# Editing a nanobody against a Polynucleobacter cupin

The target is a cupin from the bacterium Polynucleobacter, and the sequence used here may be one domain of the protein.

Target sequence: MNTTQFIELLQQEGYPDPVEVRQTPNGSLGEHTHPFTVKALVIDGSIDITIQGNRKTYSIGDVFQLEFEEPHSESYGATGVIYLASRNH

Starting nanobody (VHH) sequence: EVQVVESGGGLVQPGGSLRLSCAASGFTFSGYTATIGWYRQAPGNQHERVAIIFAAGITYYPDSVKGRFTISRDNAKNTGYLQMNSLKSEDTAVYYCATTIVDPSQSEKAYWGQGTQVTVSS

Computed backbone of the complex, before any changes:
Amino acid sequence: MNTTQFIELLQQEGYPDPVEVRQTPNGSLGEHTHPFTVKALVIDGSIDITIQGNRKTYSIGDVFQLEFEEPHSESYGATGVIYLASRNH
Amino acid sequence: EVQVVESGGGLVQPGGSLRLSCAASGFTFSGYTATIGWYRQAPGNQHERVAIIFAAGITYYPDSVKGRFTISRDNAKNTGYLQMNSLKSEDTAVYYCATTIVDPSQSEKAYWGQGTQVTVSS
Repeated sequence: MNTTQFIELLQQEGYPDPVEVRQTPNGSLGEHTHPFTVKALVIDGSIDITIQGNRKTYSIGDVFQLEFEEPHSESYGATGVIYLASRNH
Repeated sequence: EVQVVESGGGLVQPGGSLRLSCAASGFTFSGYTATIGWYRQAPGNQHERVAIIFAAGITYYPDSVKGRFTISRDNAKNTGYLQMNSLKSEDTAVYYCATTIVDPSQSEKAYWGQGTQVTVSS
């Protein structure tokens, strides 16, 4: 999915316009939650998201989604990650 | 205190050009991941997204302005720009700049300017 398609998808679903998020090479965040839903497009690097022990890797063009208060952990690739995130409260 | 101020609006004939500026103060683009958006609102209408530029330089335009408008940014000047070419009467609106920053703690905050009027008429 490209950026134009992603922003149009967000608009159709009633999500706000996305913001850019950057994470450091080889970085990680332990298990946590957010008081919002997330839909995000990876535009550079990669991110691994683990939910209930299930790890998935997202690379350029991939979309990931987190539900309201969904427990998850994160780790980032050798070049870090850049993603466009829409956070719907 | 973070502030965002638009400038460059005015009266122009159809087919003309204007360049809008969005000057940010109270933070630096280099100290944050900043996303810059331009939006417009004509009387009686809801806000329309006009352009977005991300810190990575990726841009978005709706079909209504694609090919006529160009968003850009100068991080050294803490300023975003909207170049508007081939202006039409339907481009008449108040244009708003919104800058959304994400700090190292992953908190996000949006800052909006007060708007600048663009009027396209003969």

The site on the target spans a helix (Thr3 to Gln11), a loop (Asp17 and Pro18) and a strand (Val19 to Gln23), along with other strand residues including Ile43, Ile82 and Leu84 to Arg87. Numbering runs sequentially along each chain and follows no antibody scheme.

Every structure and binding outcome here is predicted, and none is measured. Each round edits the nanobody and is compared with the parent sequence, meaning the best design so far.

## Round 1: histidine in place of Thr33, valine in place of Thr35

Q: What comes of replacing these two CDR1 threonines?

A: The pair is predicted to strengthen binding and is carried forward. Position 33 shifts from target Glu20 to Arg22. Val35 gives up threonine's hydrogen bond to the target's Glu20 backbone and rests against Val19 and Glu20, while binder Phe54 loses touch with that glutamate. Nonpolar contact with the strand may repay the lost bond, though neither edit is tested alone.

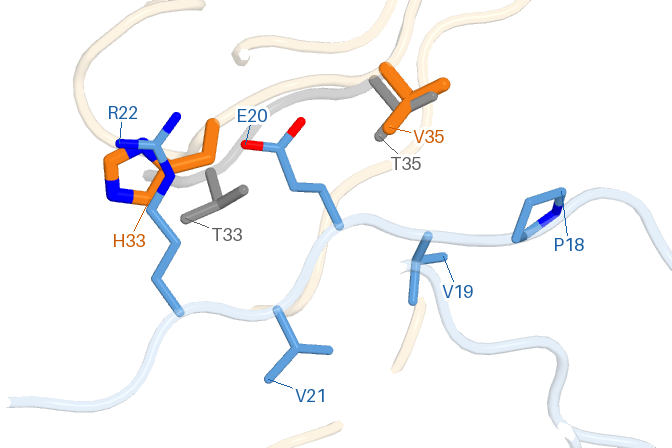
Valine at 35 and histidine at 33 near target Val19, Glu20 and Arg22, with old side chains gray, new ones orange and target residues blue. Dashes in these pictures mark polar contacts in a single prediction; some don't hold up in repeat predictions, and the text doesn't count them.

## Round 2: asparagine in place of His33, proline in place of Phe54

Q: How does the design fare with these rings exchanged in CDR1 and CDR2?

A: The edits are predicted to be strongly deleterious, and no reliable bound pose emerges. In the parent sequence, His33 meets target Arg22, and Phe54 covers target Ile7, Pro18 and Leu84. Proline may leave that hydrophobic patch bare or distort CDR2.

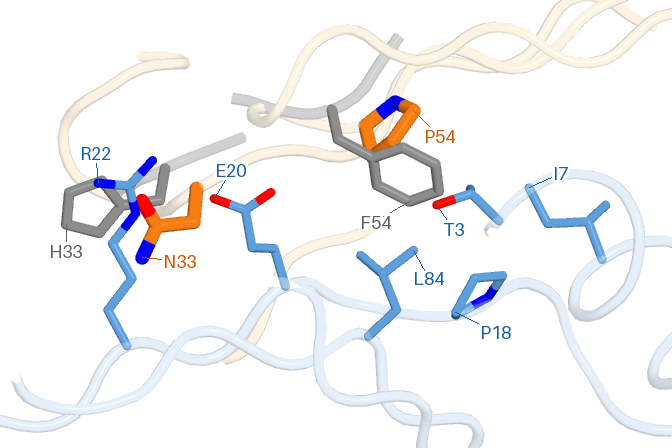
Proline at 54 and asparagine at 33, with target Ile7, Pro18, Arg22 and Leu84.

## Round 3: phenylalanine in place of Val102, leucine in place of Glu108

Q: What does a more hydrophobic CDR3 do?

A: This version is predicted to weaken binding. Phe102 leaves target Val19 for Arg87. Leu108 still touches target Val19 but cannot form glutamate's salt bridge to Arg87, and the new packing apparently falls short of compensating.

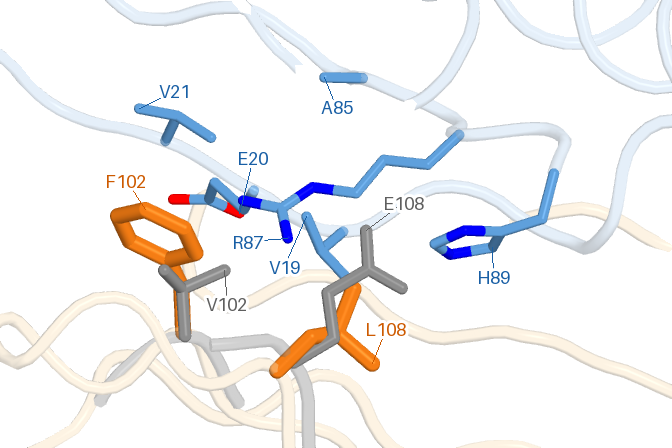
Phenylalanine at 102 and leucine at 108, with target Val19 and Arg87.

## Round 4: tryptophan in place of Glu108, glycine in place of Ala110

Q: What happens when one CDR3 residue grows and another shrinks?

A: The combination is predicted to be beneficial, and both edits join the parent sequence. Trp108 keeps the contact with target Val19 and spreads across Ala85, Ser86 and Arg87. Its broad ring plausibly outweighs losing both the salt bridge and binder Gln106's backbone hydrogen bond to target Arg87. Position 110 has no steady target contact before or after, though glycine could affect the loop's shape.

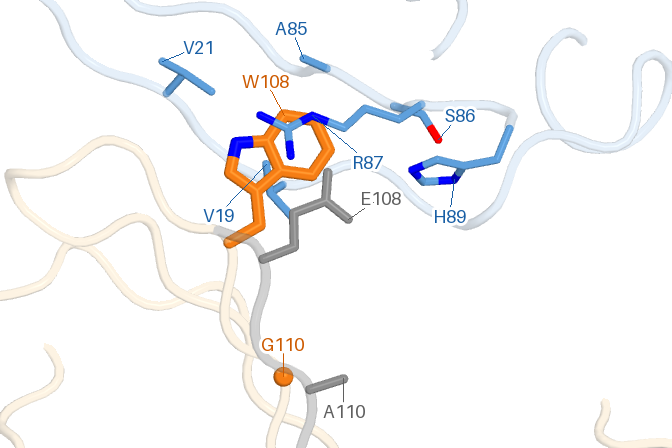
Tryptophan at 108 and glycine at 110, with target Val19, Ala85, Ser86 and Arg87.

## Round 5: valine in place of Ile36, serine in place of Ala55

Q: Do two conservative edits in CDR1 and CDR2 matter?

A: Together they are predicted to weaken binding. Neither residue at 36 steadily touches the target, and Ser55 keeps alanine's backbone hydrogen bond to target Glu20. The contacts do not explain this result.

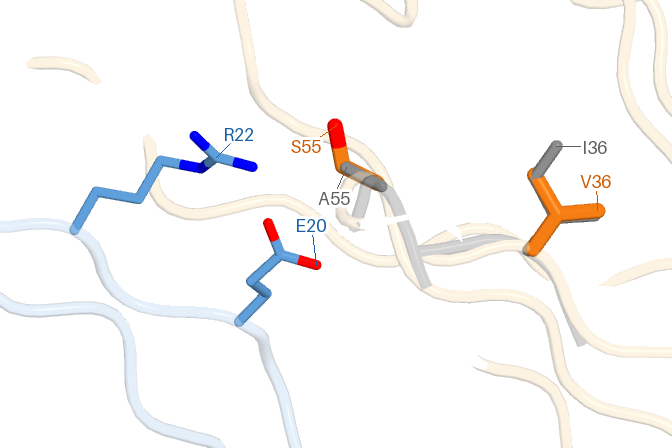
Serine at 55 and valine at 36, with target Glu20 and Arg22.

## Round 6: methionine in place of Phe54, tryptophan in place of Tyr60

Q: What follows from changing these two CDR2 aromatics?

A: Binding is predicted to weaken sharply, and the nanobody cannot be placed with confidence. Phe54 normally covers the hydrophobic patch, while Tyr60 lies along the target helix at Thr4, Ile7 and Glu8. A flexible chain and a larger ring may fit these surfaces poorly.

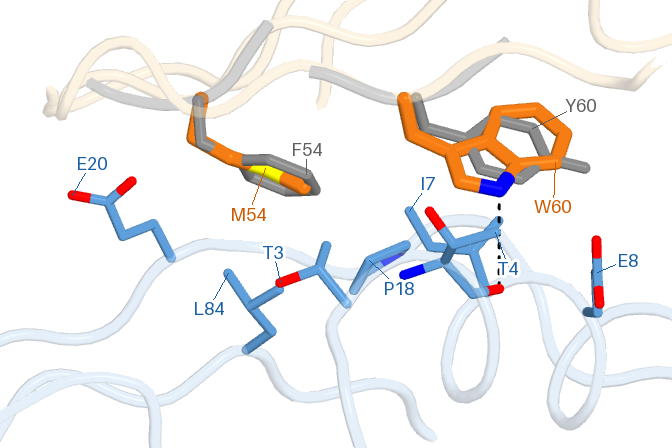
Methionine at 54 and tryptophan at 60, with target Thr4, Ile7, Pro18 and Leu84.

## Round 7: serine in place of Ala56, glutamate in place of Trp108

Q: How do polar side chains fare at these CDR2 and CDR3 positions?

A: They are predicted to be deleterious. Ser56 adds a hydrogen bond to target Glu20, and binder Gln106 regains its backbone bond to target Arg87. Glu108, however, retains only target Val19 from tryptophan's footprint, suggesting that the added bonds are worth less than the lost packing.

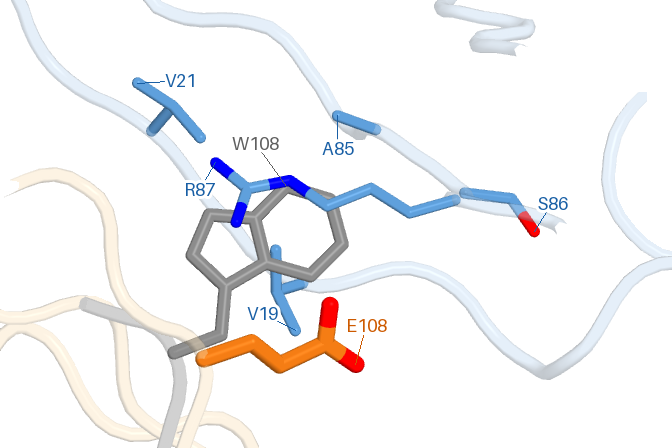
Glutamate at 108, with target Val19, Ala85, Ser86 and Arg87.

## Round 8: tryptophan in place of Tyr60, threonine in place of Val102

Q: What about a larger CDR2 ring with a new hydroxyl in CDR3?

A: This pairing is predicted to weaken binding greatly. With no trustworthy pose, the new contacts are unknown. Tryptophan may disturb tyrosine's fit on the target helix, and threonine brings polarity to where valine meets target Val19.

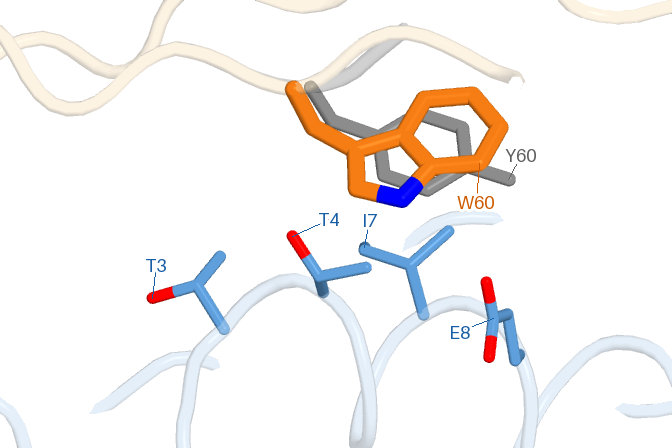
Tryptophan at 60, with target Thr3, Thr4, Ile7 and Glu8.

## Round 9: aspartate in place of Ala55, tryptophan in place of Tyr60

Q: How does the same ring do alongside an acidic CDR2 residue?

A: The outcome is predicted to be strongly deleterious. Asp55 keeps the backbone hydrogen bond to target Glu20 but brings a like charge close, which probably causes repulsion. Trp60 trades target Glu8 for Gln11 and may crowd binder Arg49, which loses its contact with target Ile7 and its hydrogen bond to Gln11. Binder Ile52 now reaches target Ile7.

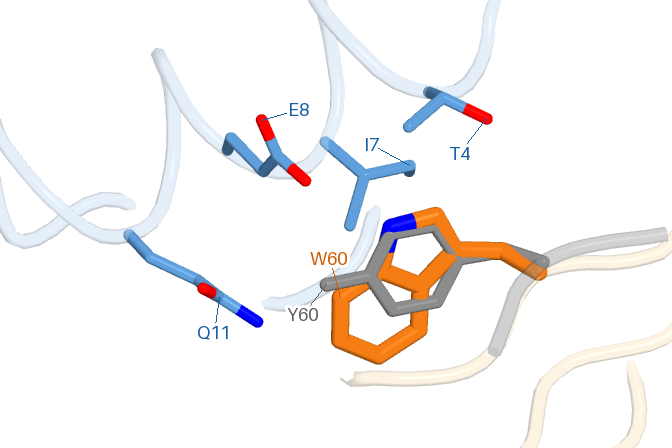
Tryptophan at 60, with target Thr4, Ile7, Glu8 and Gln11.

## Round 10: threonine in place of Ile52, tyrosine in place of Phe54

Q: What is the effect of two new hydroxyls in CDR2?

A: A large loss of binding is predicted, with no dependable pose. Threonine shortens the side chain that leans on target Asp17. Tyrosine may push its hydroxyl into the nonpolar patch of target Ile7, Pro18 and Leu84, where burial would be costly.

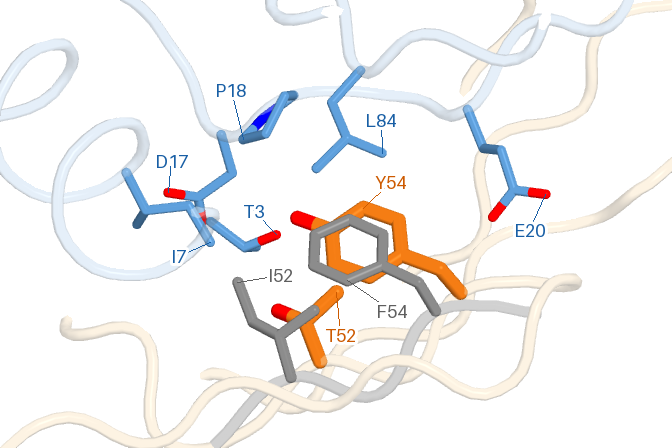
Tyrosine at 54 and threonine at 52, with target Ile7, Asp17, Pro18 and Leu84.

## Round 11: threonine in place of His33, valine in place of Ala56

Q: What happens when CDR1 regains a threonine and CDR2 gains a branched side chain?

A: These edits are predicted to strengthen binding, and both are kept. Val56 preserves the backbone hydrogen bond to target Glu20 and nestles against Glu20, Ile43 and Ile82, a plausible hydrophobic gain. Thr33 touches target Glu20 as well as Arg22. Elsewhere, binder Phe54 regains target Glu20, Trp108 reaches target Val21, and Ile58 lets go of target Ile43.

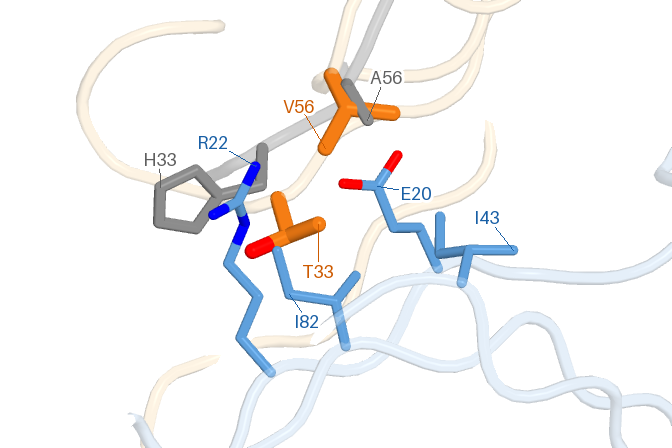
Valine at 56 and threonine at 33, with target Glu20, Arg22, Ile43 and Ile82.

## Round 12: asparagine in place of both Ala55 and Trp108

Q: Does a small amide suit these CDR2 and CDR3 positions?

A: The double edit is predicted to be highly deleterious. Asn55 maintains the backbone bond to target Glu20, but Asn108 reaches only target Val19, giving up Val21 and Ala85 to Arg87. Binder Thr33 also loses target Arg22. The shrunken CDR3 footprint is a likely contributor.

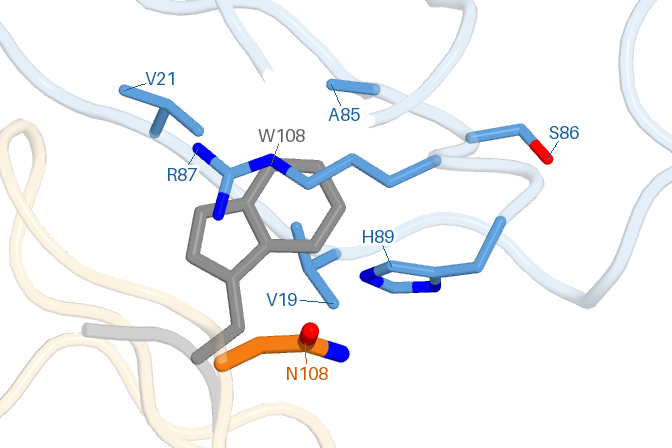
Asparagine at 108, with target Val19, Val21, Ala85 and Arg87.

## Round 13: lysine in place of Val56, leucine in place of Trp108

Q: What do a positive charge in CDR2 and an aliphatic residue in CDR3 bring?

A: They are predicted to weaken binding substantially. Lys56 forms a salt bridge with target Asp44 and keeps its backbone bond, but no longer packs against target Glu20 or Ile82. Leu108 holds only target Val19 and Arg87. The charge pair seems unable to offset the lost surface.

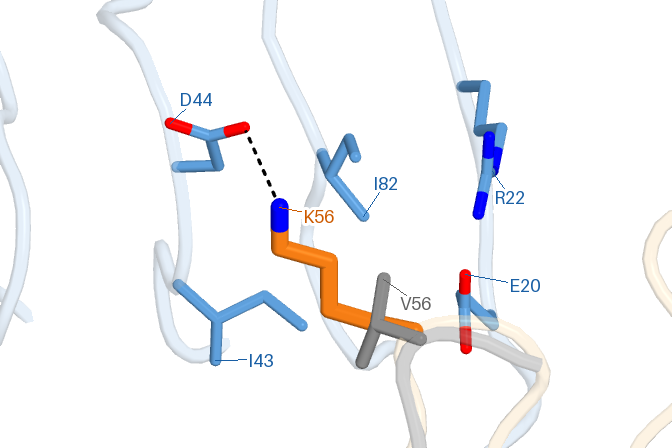
Lysine at 56, with target Glu20, Ile43, Asp44 and Ile82.

## Round 14: phenylalanine in place of Tyr60, isoleucine in place of Val102

Q: What if CDR2 sheds a hydroxyl and CDR3 adds a carbon?

A: Weaker binding is predicted. Phe60 touches the same helix residues as tyrosine, though binder Arg49 loses target Ile7. Ile102 moves from target Val19 to Val21, which binder Trp108 no longer reaches. Even similar side chains may unsettle their neighbors.

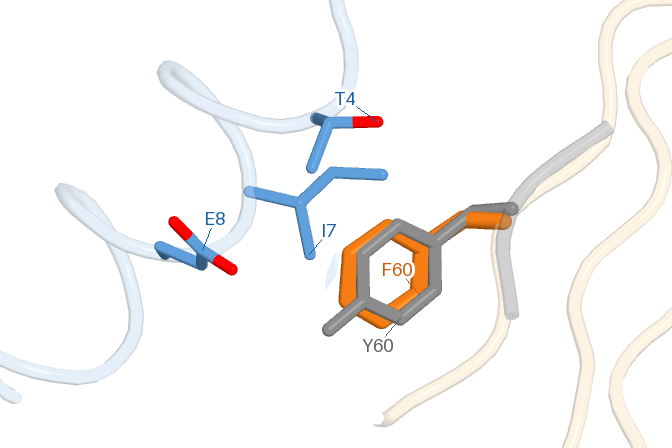
Phenylalanine at 60, with target Thr4, Ile7 and Glu8.

## Round 15: asparagine in place of Val56, glutamine in place of Ile58

Q: How does CDR2 respond to amides at two aliphatic positions?

A: The change is predicted to be severely deleterious, leaving the bound arrangement uncertain. In the parent sequence, Val56 sits against target Ile43 and Ile82, and Ile58 against target Thr3. Polar amides are probably poor substitutes for that packing.

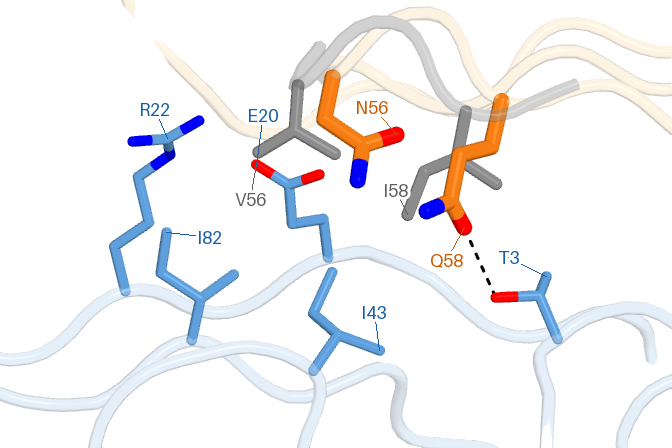
Asparagine at 56 and glutamine at 58, with target Thr3, Ile43 and Ile82.

## Round 16: histidine in place of Ala55, glutamine in place of Trp108

Q: What results from adding a ring to CDR2 and removing one from CDR3?

A: This exchange is predicted to weaken binding. His55 makes just the backbone bond to target Glu20 that alanine makes. Gln108 keeps only target Val19, and binder Gln106's restored backbone bond to target Arg87 apparently cannot make up the difference.

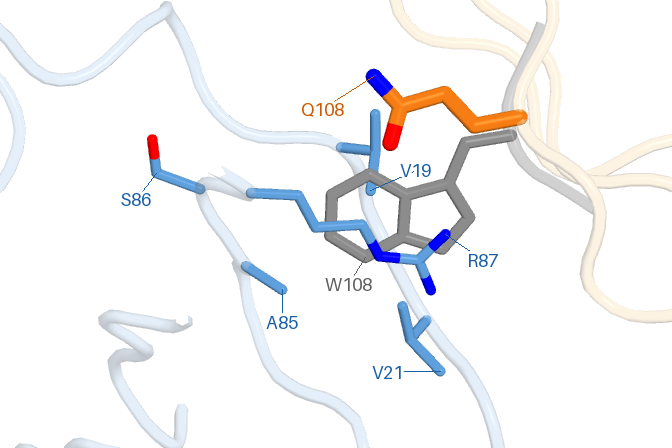
Glutamine at 108, with target Val19, Val21, Ala85 and Arg87.

## Round 17: tyrosine in place of Ile58, histidine in place of Tyr60

Q: How do these CDR2 rings suit the target helix?

A: As a pair, they are predicted to be deleterious. Tyr58 touches target Thr3, as isoleucine does. His60 keeps target Thr4 and Ile7 but drops Glu8, and binder Arg49 loses target Ile7. Thinner coverage of the helix may be responsible.

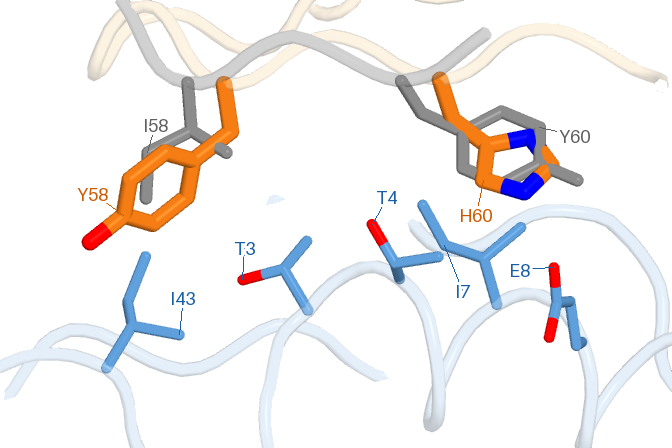
Histidine at 60 and tyrosine at 58, with target Thr3, Thr4, Ile7 and Glu8.

## Round 18: tyrosine in place of Val35, tryptophan in place of Tyr60

Q: What does extra bulk in CDR1 and CDR2 do?

A: It is predicted to weaken binding markedly, and no convincing complex forms in the prediction. Tyrosine may be too large for valine's place against target Val19 and Glu20. Tryptophan at 60, opposite the target helix, accompanies a large predicted loss in every pairing tried.

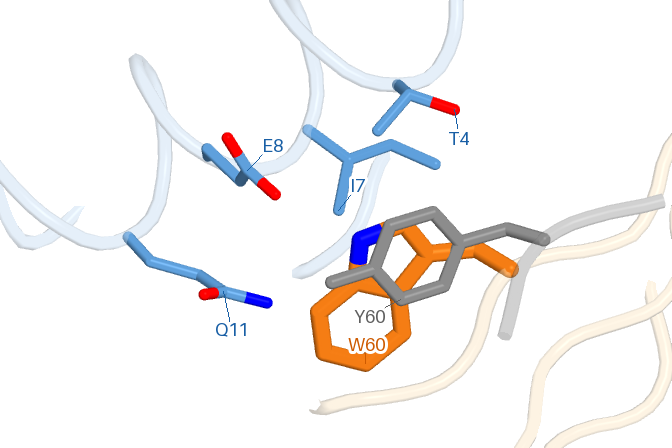
Tryptophan at 60, with target Thr4, Ile7, Glu8 and Gln11.

## The final design

The best design comes from round 11. Relative to the start, it carries Val35, Val56, Trp108 and Gly110, with position 33 back to threonine. It is predicted to bind far better than the starting nanobody, and its interface is modelled with confidence.

Final sequence: EVQVVESGGGLVQPGGSLRLSCAASGFTFSGYTAVIGWYRQAPGNQHERVAIIFAVGITYYPDSVKGRFTISRDNAKNTGYLQMNSLKSEDTAVYYCATTIVDPSQSWKGYWGQGTQVTVSS

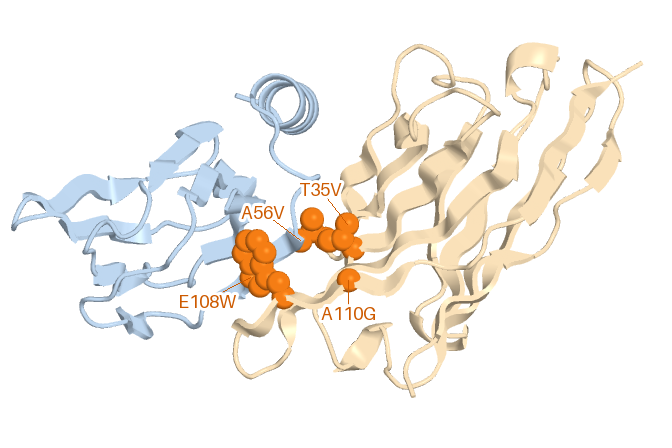
The final complex, with the target pale blue, the binder pale orange and side chains that differ from the start as orange spheres.

## What this target wants from a binder

The predictions favor well-fitted nonpolar packing around a few polar anchors. Because the edits come in pairs, each single-position preference is an inference.

On the target's strands, they favor a broad aromatic at binder position 108, where tryptophan spans target Val19, Val21 and Ala85 to Arg87. Compact valines suit positions 35 and 102, beside target Val19, and position 56, beside target Ile43 and Ile82. Toward the helix, they favor keeping binder Phe54, Ile58 and Tyr60.

The polar anchors are backbone hydrogen bonds from binder Ala55 and Val56 to target Glu20, plus framework Tyr39 and Arg49, which engage target Asp17 and are never edited.

The predictions disfavor smaller residues at 108, tryptophan at 60, replacements for Phe54, polar side chains at 56 and larger residues at 55, particularly an acid beside target Glu20. Where a variant gains a hydrogen bond or salt bridge but surrenders packing, predicted binding falls.